# Refining a minibinder against a HEAT repeat protein

The target is a HEAT repeat protein from Pseudomonadota.

Target sequence: MIARGVPDELLYVPIVISMDPPDFQWSQAICISLASHPHVNVRGNAILGFGHLARTCRRIDAAAVVPLIAAALQDESAYVRGHADDAAGDLLHYLDVRVPGHES

Starting binder: MSIVERFEEEVKSMSDEELEEVFNSLEEVLFKPRRARKAMNKAFSVLRKAGAGGLADAIERLYEEAGGTREFYQKIASFPLIISRILRERA

All structures and binding changes described here are computed predictions, and none is a measurement.

## Helix 2 and its neighbors

What happens when the starting binder, our first parent, takes the swaps F31->S and L81->Y?

Result: The candidate is a poorer predicted binder. In the parent, F31 on helix 2 lies against target I15, N45 and L48, while L81 on helix 5 meets target D8 and Y12. Serine probably gives up nonpolar contact, but the candidate cannot be placed reliably, and either swap could be responsible.

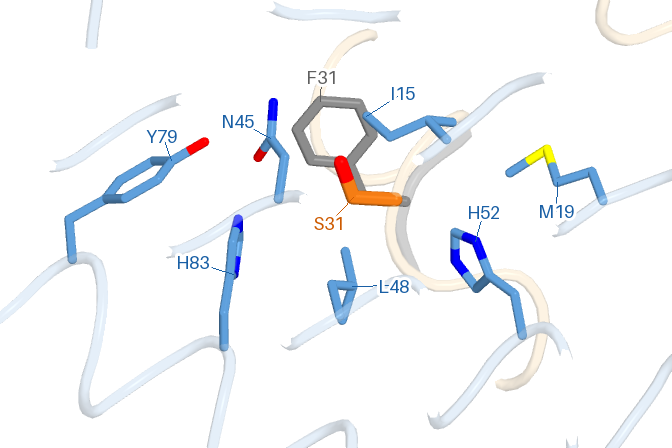
F31->S near target I15, N45 and L48, with the old side chain gray, the new one orange and target residues blue. The close-ups each come from a single predicted structure, whose polar contacts are dashed; a bond that most other predictions lack is treated as absent in the text.

How does the same parent fare with E20->L, F31->M and R34->T?

Result: These swaps are expected to hurt. Binder E20 hydrogen-bonds to the backbone of target M1, and R34, in the loop after helix 2, forms salt bridges with target D86 and D90. Leucine cannot make that hydrogen bond, nor threonine those bridges, though the new arrangement is uncertain.

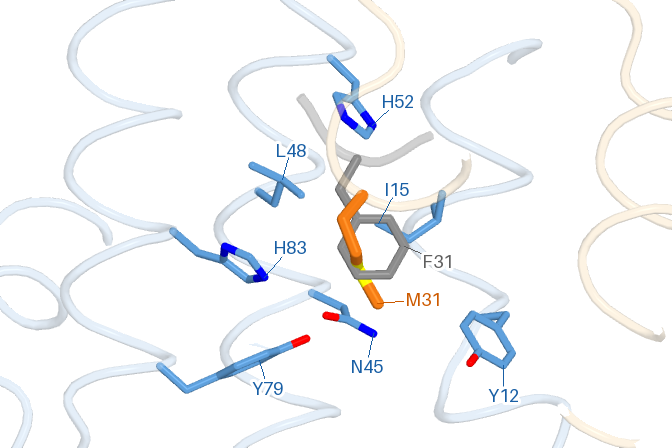
F31->M beside target I15, L48 and H52.

What about F31->Y, together with R34->M and S84->F?

Result: The combination underperforms in silico. Position 31 stays aromatic, but the binder gives up the charge of R34 and the S84 hydroxyl that bonds to target D8. With three swaps and no dependable structure, we cannot judge tyrosine separately.

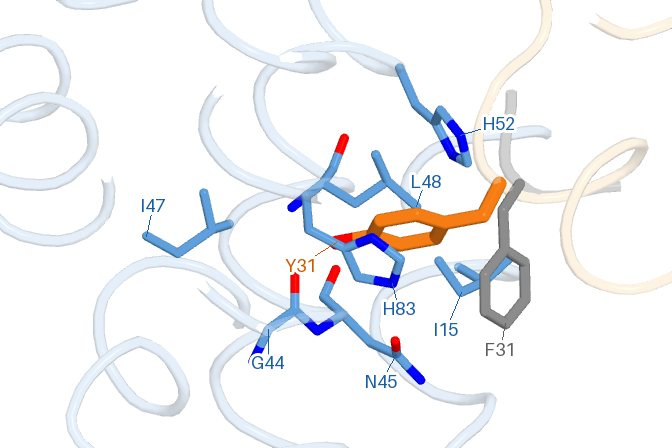
F31->Y overlaid on the parent's pose, near target I15, N45 and L48.

Suppose we replace two charged residues, with E27->H and R70->M?

Result: We expect a weaker binder. Binder E27 pairs with target R4 and hydrogen-bonds to target Y12, while binder R70 pairs with target D20. Losing these complementary charges is a plausible cause, although no clear binding mode emerges.

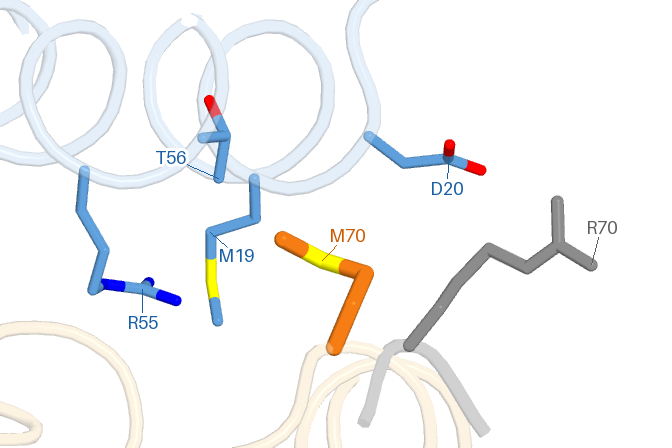
R70->M near target M19 and D20.

What do F31->I and Q74->E do?

Result: This is a far better predicted binder, and it becomes the parent. The branched I31 rests against target L48 and H83, leaving the ring's contacts with I15 and N45. The binder shifts: its L30 takes over the backbone hydrogen bond to target H52, and its P33 meets target M19. Position 74 only grazes the target before and after, so reseating around isoleucine seems the likelier explanation, though neither swap is tested alone.

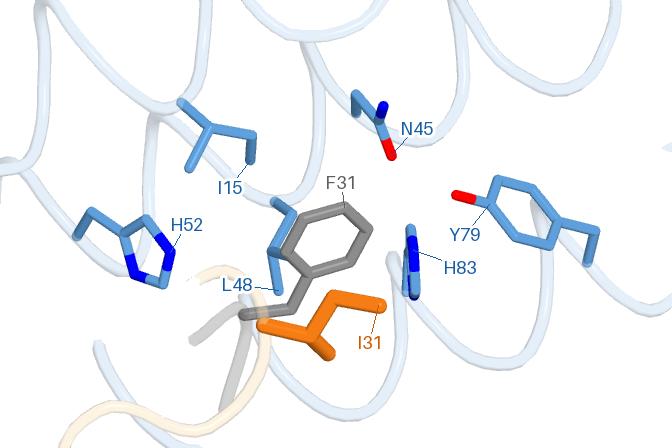
F31->I among target L48, H52 and H83.

## Helix 5 and the loops

With I31 and E74 carried forward, what follows from A77->V and L81->R?

Result: The pair is computed to be strongly unfavorable. Binder A77 and L81 both lie against target Y12. Valine adds bulk and arginine adds charge, either of which may disturb that fit despite the acidic target D8 nearby. The candidate's placement is unresolved.

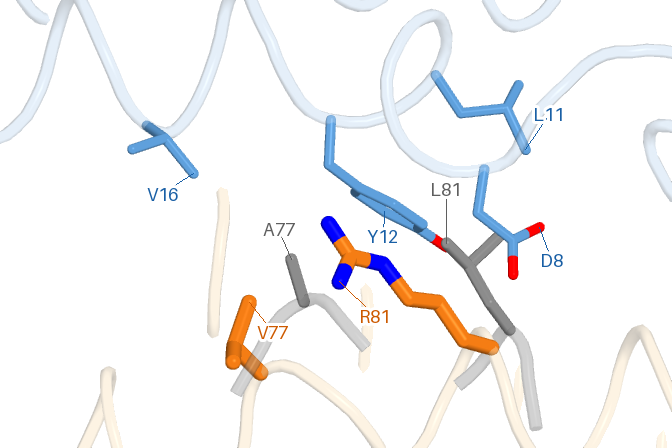
L81->R and A77->V around target D8 and Y12.

And if A77->V comes with L81->F and S84->E?

Result: The candidate underperforms badly in silico. Binder S84 now hydrogen-bonds to the backbone of target A3 in the parent. Glutamate may lose that bond, while larger residues at 77 and 81 may crowd target Y12. Without a trustworthy structure, both remain guesses.

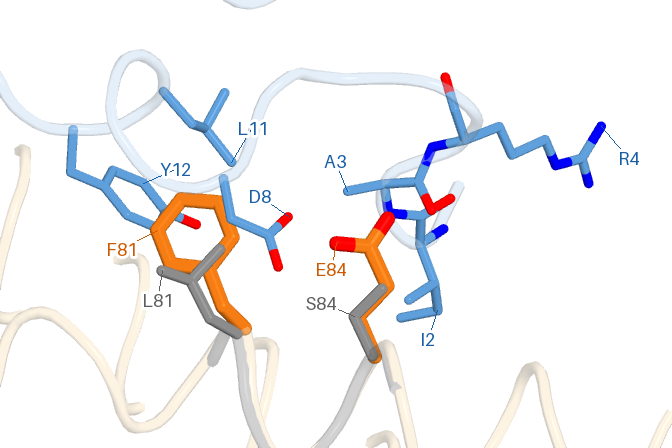
L81->F and S84->E overlaid on the parent's pose, near target A3, D8 and Y12.

What should we expect of R35->K and E74->A?

Result: They are expected to hurt greatly. Neither arginine nor lysine at binder loop position 35 holds a lasting contact, and both residues at 74 merely brush target V16. The contacts do not explain this loss.

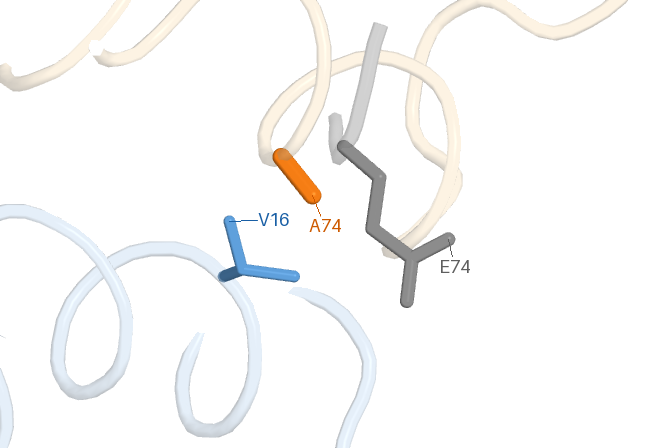
E74->A beside target V16.

How does I31->F fare alongside the loop swap T69->Y?

Result: A much poorer predicted binder emerges. F31 reaches target Y12, I15, N45 and L48, and Y69 meets target M19. Yet the binder moves, and its L30 loses both its packing against target Y12 and I15 and its backbone bond to H52. New contacts at the swapped sites may be outweighed by what a neighbor loses.

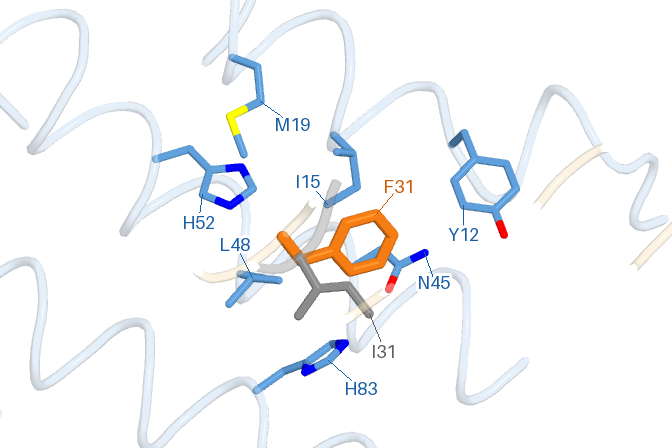
I31->F among target Y12, I15, L48 and H52.

Where do I31->A, L81->Y and R88->H take us?

Result: Together they are computed to be highly unfavorable. Alanine is probably too short to replace I31 against target L48 and H83, and tyrosine asks for more room beside target D8 and Y12. Binder R88 only skims D8 in this parent. No reliable complex is available to separate these effects.

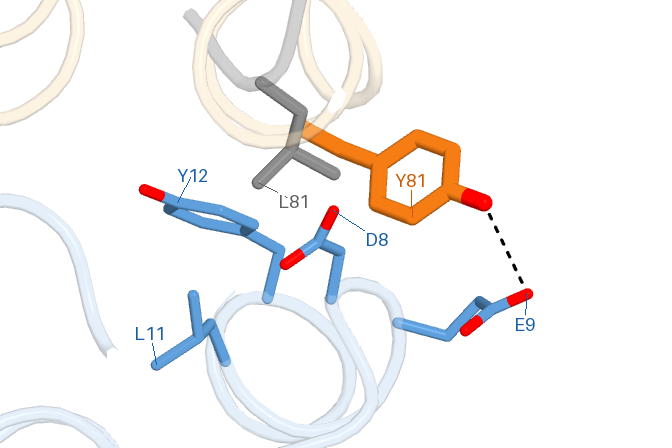
L81->Y near target D8, L11 and Y12.

What if helix 5 takes R70->M and E74->K?

Result: Binding is expected to be much weaker. Binder R70 lies along target V16, D20 and P22 and hydrogen-bonds to the D20 backbone, which a methionine side chain cannot do. Lysine also reverses the charge at 74. Either could matter, and the candidate's position is uncertain.

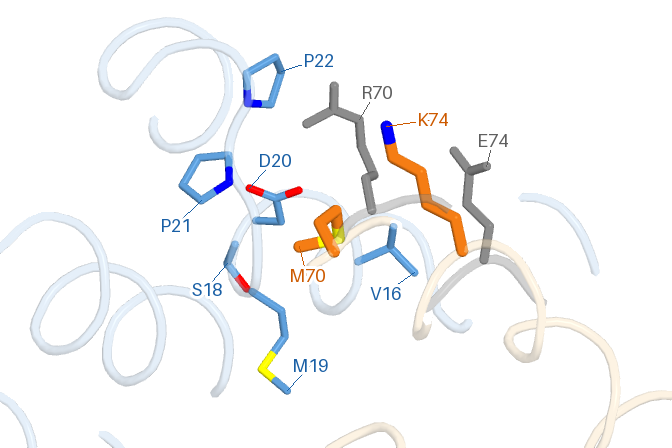
R70->M and E74->K overlaid on the parent's pose, near target V16, D20 and P22.

How about E20->I, I31->N and R88->M?

Result: This set is expected to hurt substantially. Asparagine resembles isoleucine in size but would bring a polar amide against target L48, a plausible mismatch. Binder E20 contacts target I2 and binder R88 grazes target D8, so those swaps may contribute too. No settled arrangement is predicted.

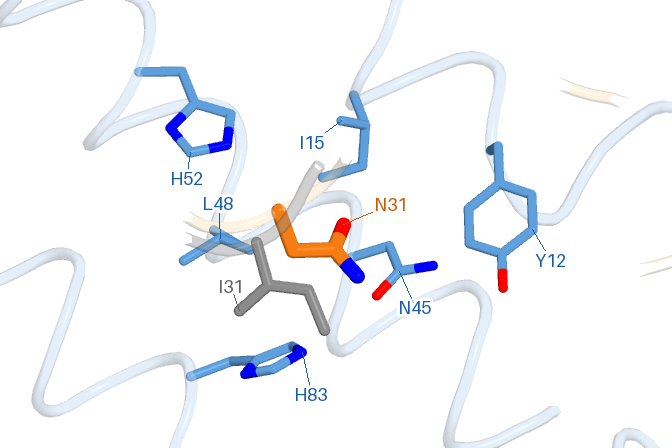
I31->N overlaid on the parent's pose, beside target L48 and H83.

What comes of Y73->Q with E74->V?

Result: The candidate is a far poorer predicted binder. The ring of binder Y73 covers target V16 and M19, a nonpolar patch that flexible, polar glutamine probably suits less well. However, E74 changes too, and the candidate cannot be positioned with confidence.

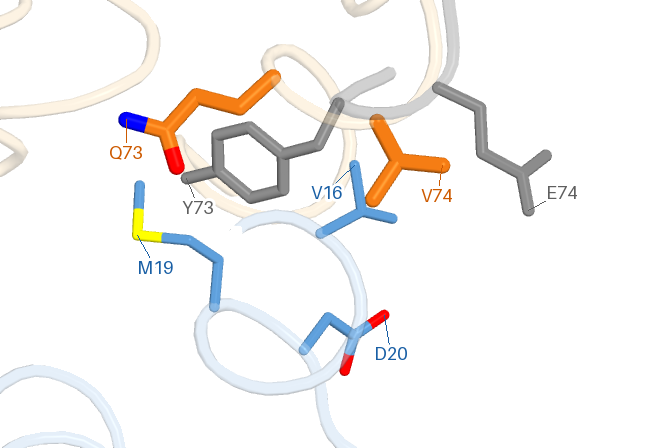
Y73->Q and E74->V overlaid on the parent's pose, near target V16 and M19.

What happens with E20->D and L81->M, which each stay within their chemical class?

Result: They underperform by a wide margin in silico. The shorter binder D20 scarcely reaches target I2, and M81 keeps leucine's contact with target D8 but loses Y12. This suggests that reach and shape matter even when charge and polarity are preserved.

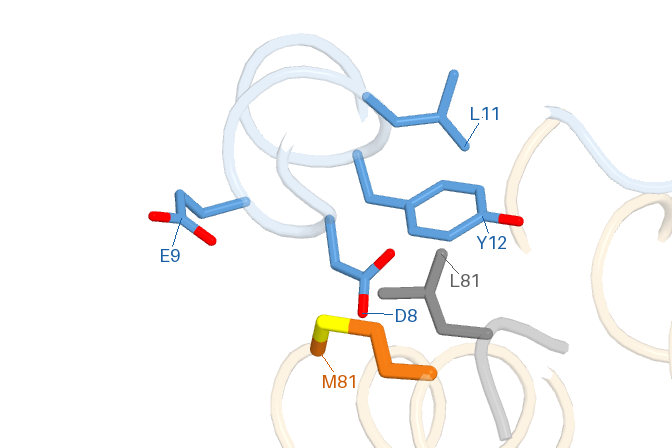
L81->M beside target D8 and Y12.

## The two helices around target Y12

What is the effect of I31->Y, E60->K and P80->A?

Result: The candidate greatly outperforms the parent in silico and replaces it. Y31 keeps target L48 and H83, adds Y12, I15 and N45, and hydrogen-bonds to target Y79. A ring tipped with a hydroxyl appears to suit this partly polar site. Binder A80 touches target Y12 as proline does and may steady helix 5, while K60 on helix 4 makes no lasting contact. Binder R88 also gains a salt bridge with target D8. The earlier Y31 candidate has different companion swaps, which may explain its opposite outcome.

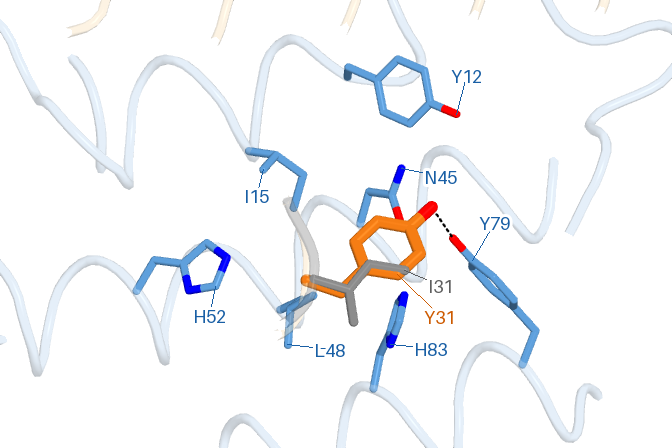
I31->Y among target Y12, I15, L48, Y79 and H83.

The parent now carries Y31, K60, E74 and A80. How does it respond to E27->D, R70->D and L87->P?

Result: We expect a much weaker binder. Shortening E27 may break its hydrogen bonds to target M1 and Y12. Aspartate at 70 would face the like charge of target D20, and proline could distort the helix where L87 meets target I2. No dependable structure distinguishes these possibilities.

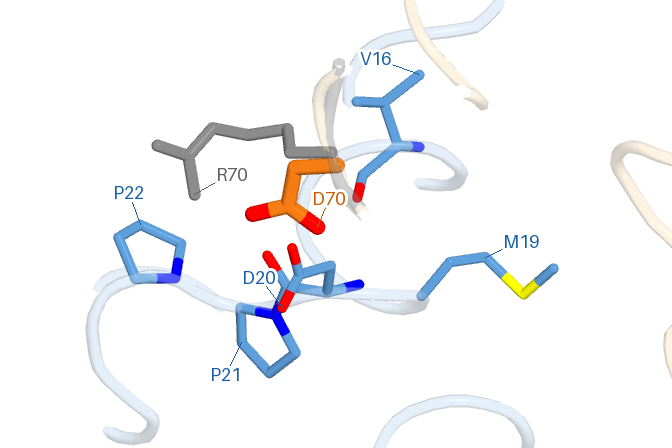
R70->D overlaid on the parent's pose, near target V16, D20 and P22.

What do L30->Y and R88->H bring?

Result: The swaps are computed to be very unfavorable. Binder L30 fits against target Y12 and I15, where tyrosine may be too large. Histidine, shorter and mostly neutral, is unlikely to reproduce the bonds from R88 to target D8 and the A3 backbone. The resulting geometry is unclear.

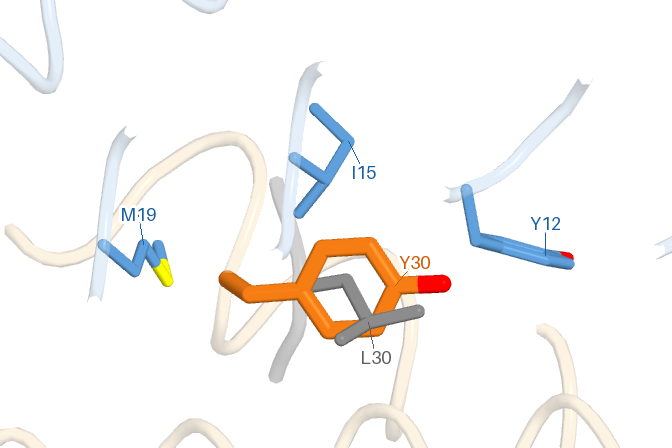
L30->Y near target Y12, I15 and M19.

Suppose we combine Y31->I with S84->I?

Result: This is a poorer predicted binder. Position 31 retains only target L48 and H83, losing its wider packing and the bond to target Y79, while I84 makes only glancing contacts. Since binder K60 and A80 remain, the comparison supports a contribution from tyrosine, although the second swap prevents a clean test.

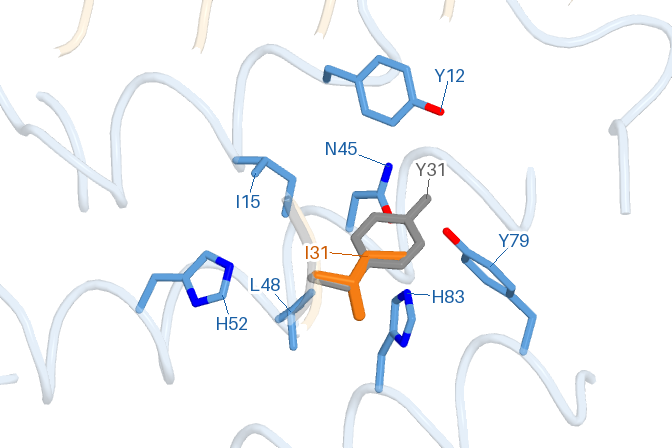
Y31->I beside target L48, Y79 and H83.

And what of F23->W with L81->D?

Result: These swaps are expected to hurt severely. Binder F23 lies against target M1 and I2, where tryptophan needs more space. Aspartate at 81 would remove nonpolar surface from target Y12 and set a negative charge beside target D8. Both are plausible costs, but the candidate has no well-defined placement.

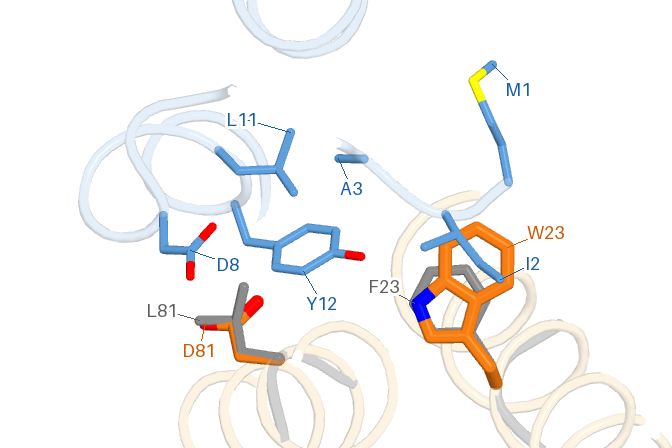
L81->D and F23->W overlaid on the parent's pose, near target M1, I2, D8 and Y12.

## The whole interface

The best design carries F31->Y, E60->K, Q74->E and P80->A. It is expected to bind far more strongly than the start, and its interface is predicted with confidence.

Final binder: MSIVERFEEEVKSMSDEELEEVFNSLEEVLYKPRRARKAMNKAFSVLRKAGAGGLADAIKRLYEEAGGTREFYEKIASFALIISRILRERA

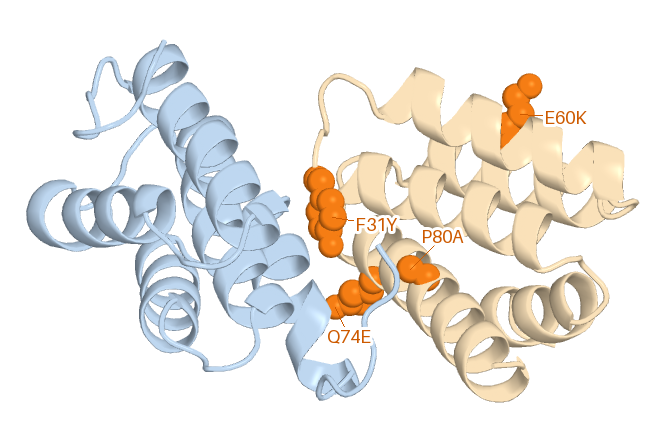
The final complex, with the target pale blue, the binder pale orange and side chains that differ from the start as orange spheres.

So what does this target want from a binder? On helix 2, the predictions favor tyrosine at 31, spanning target I15, L48 and H83 and bonding to Y79, with isoleucine a less favored alternative. Beside it, they favor leucine at 30, against target Y12 and I15 with its backbone bonded to H52. Binder E27 supplies hydrogen bonds to target M1 and Y12, and binder F23 covers target M1 and I2. In the following loop, K32 pairs with target D86 and P33 rests on target M19.

On helix 5, the favored pattern is small residues at 77 and 80 and leucine at 81 around target Y12, an aromatic at 73 over target V16 and M19, and arginines at 70 and 88 to engage target D20 and D8, respectively.

Because every candidate combines swaps, the cautions for single positions are inferences. The predictions discourage small residues at 31, extra bulk at 30 or 77, removing either arginine, and placing acids opposite the target's aspartates. They also favor leaving binder L81 and E74 in place: every candidate that replaces either underperforms in silico, even though E74 hardly contacts the target.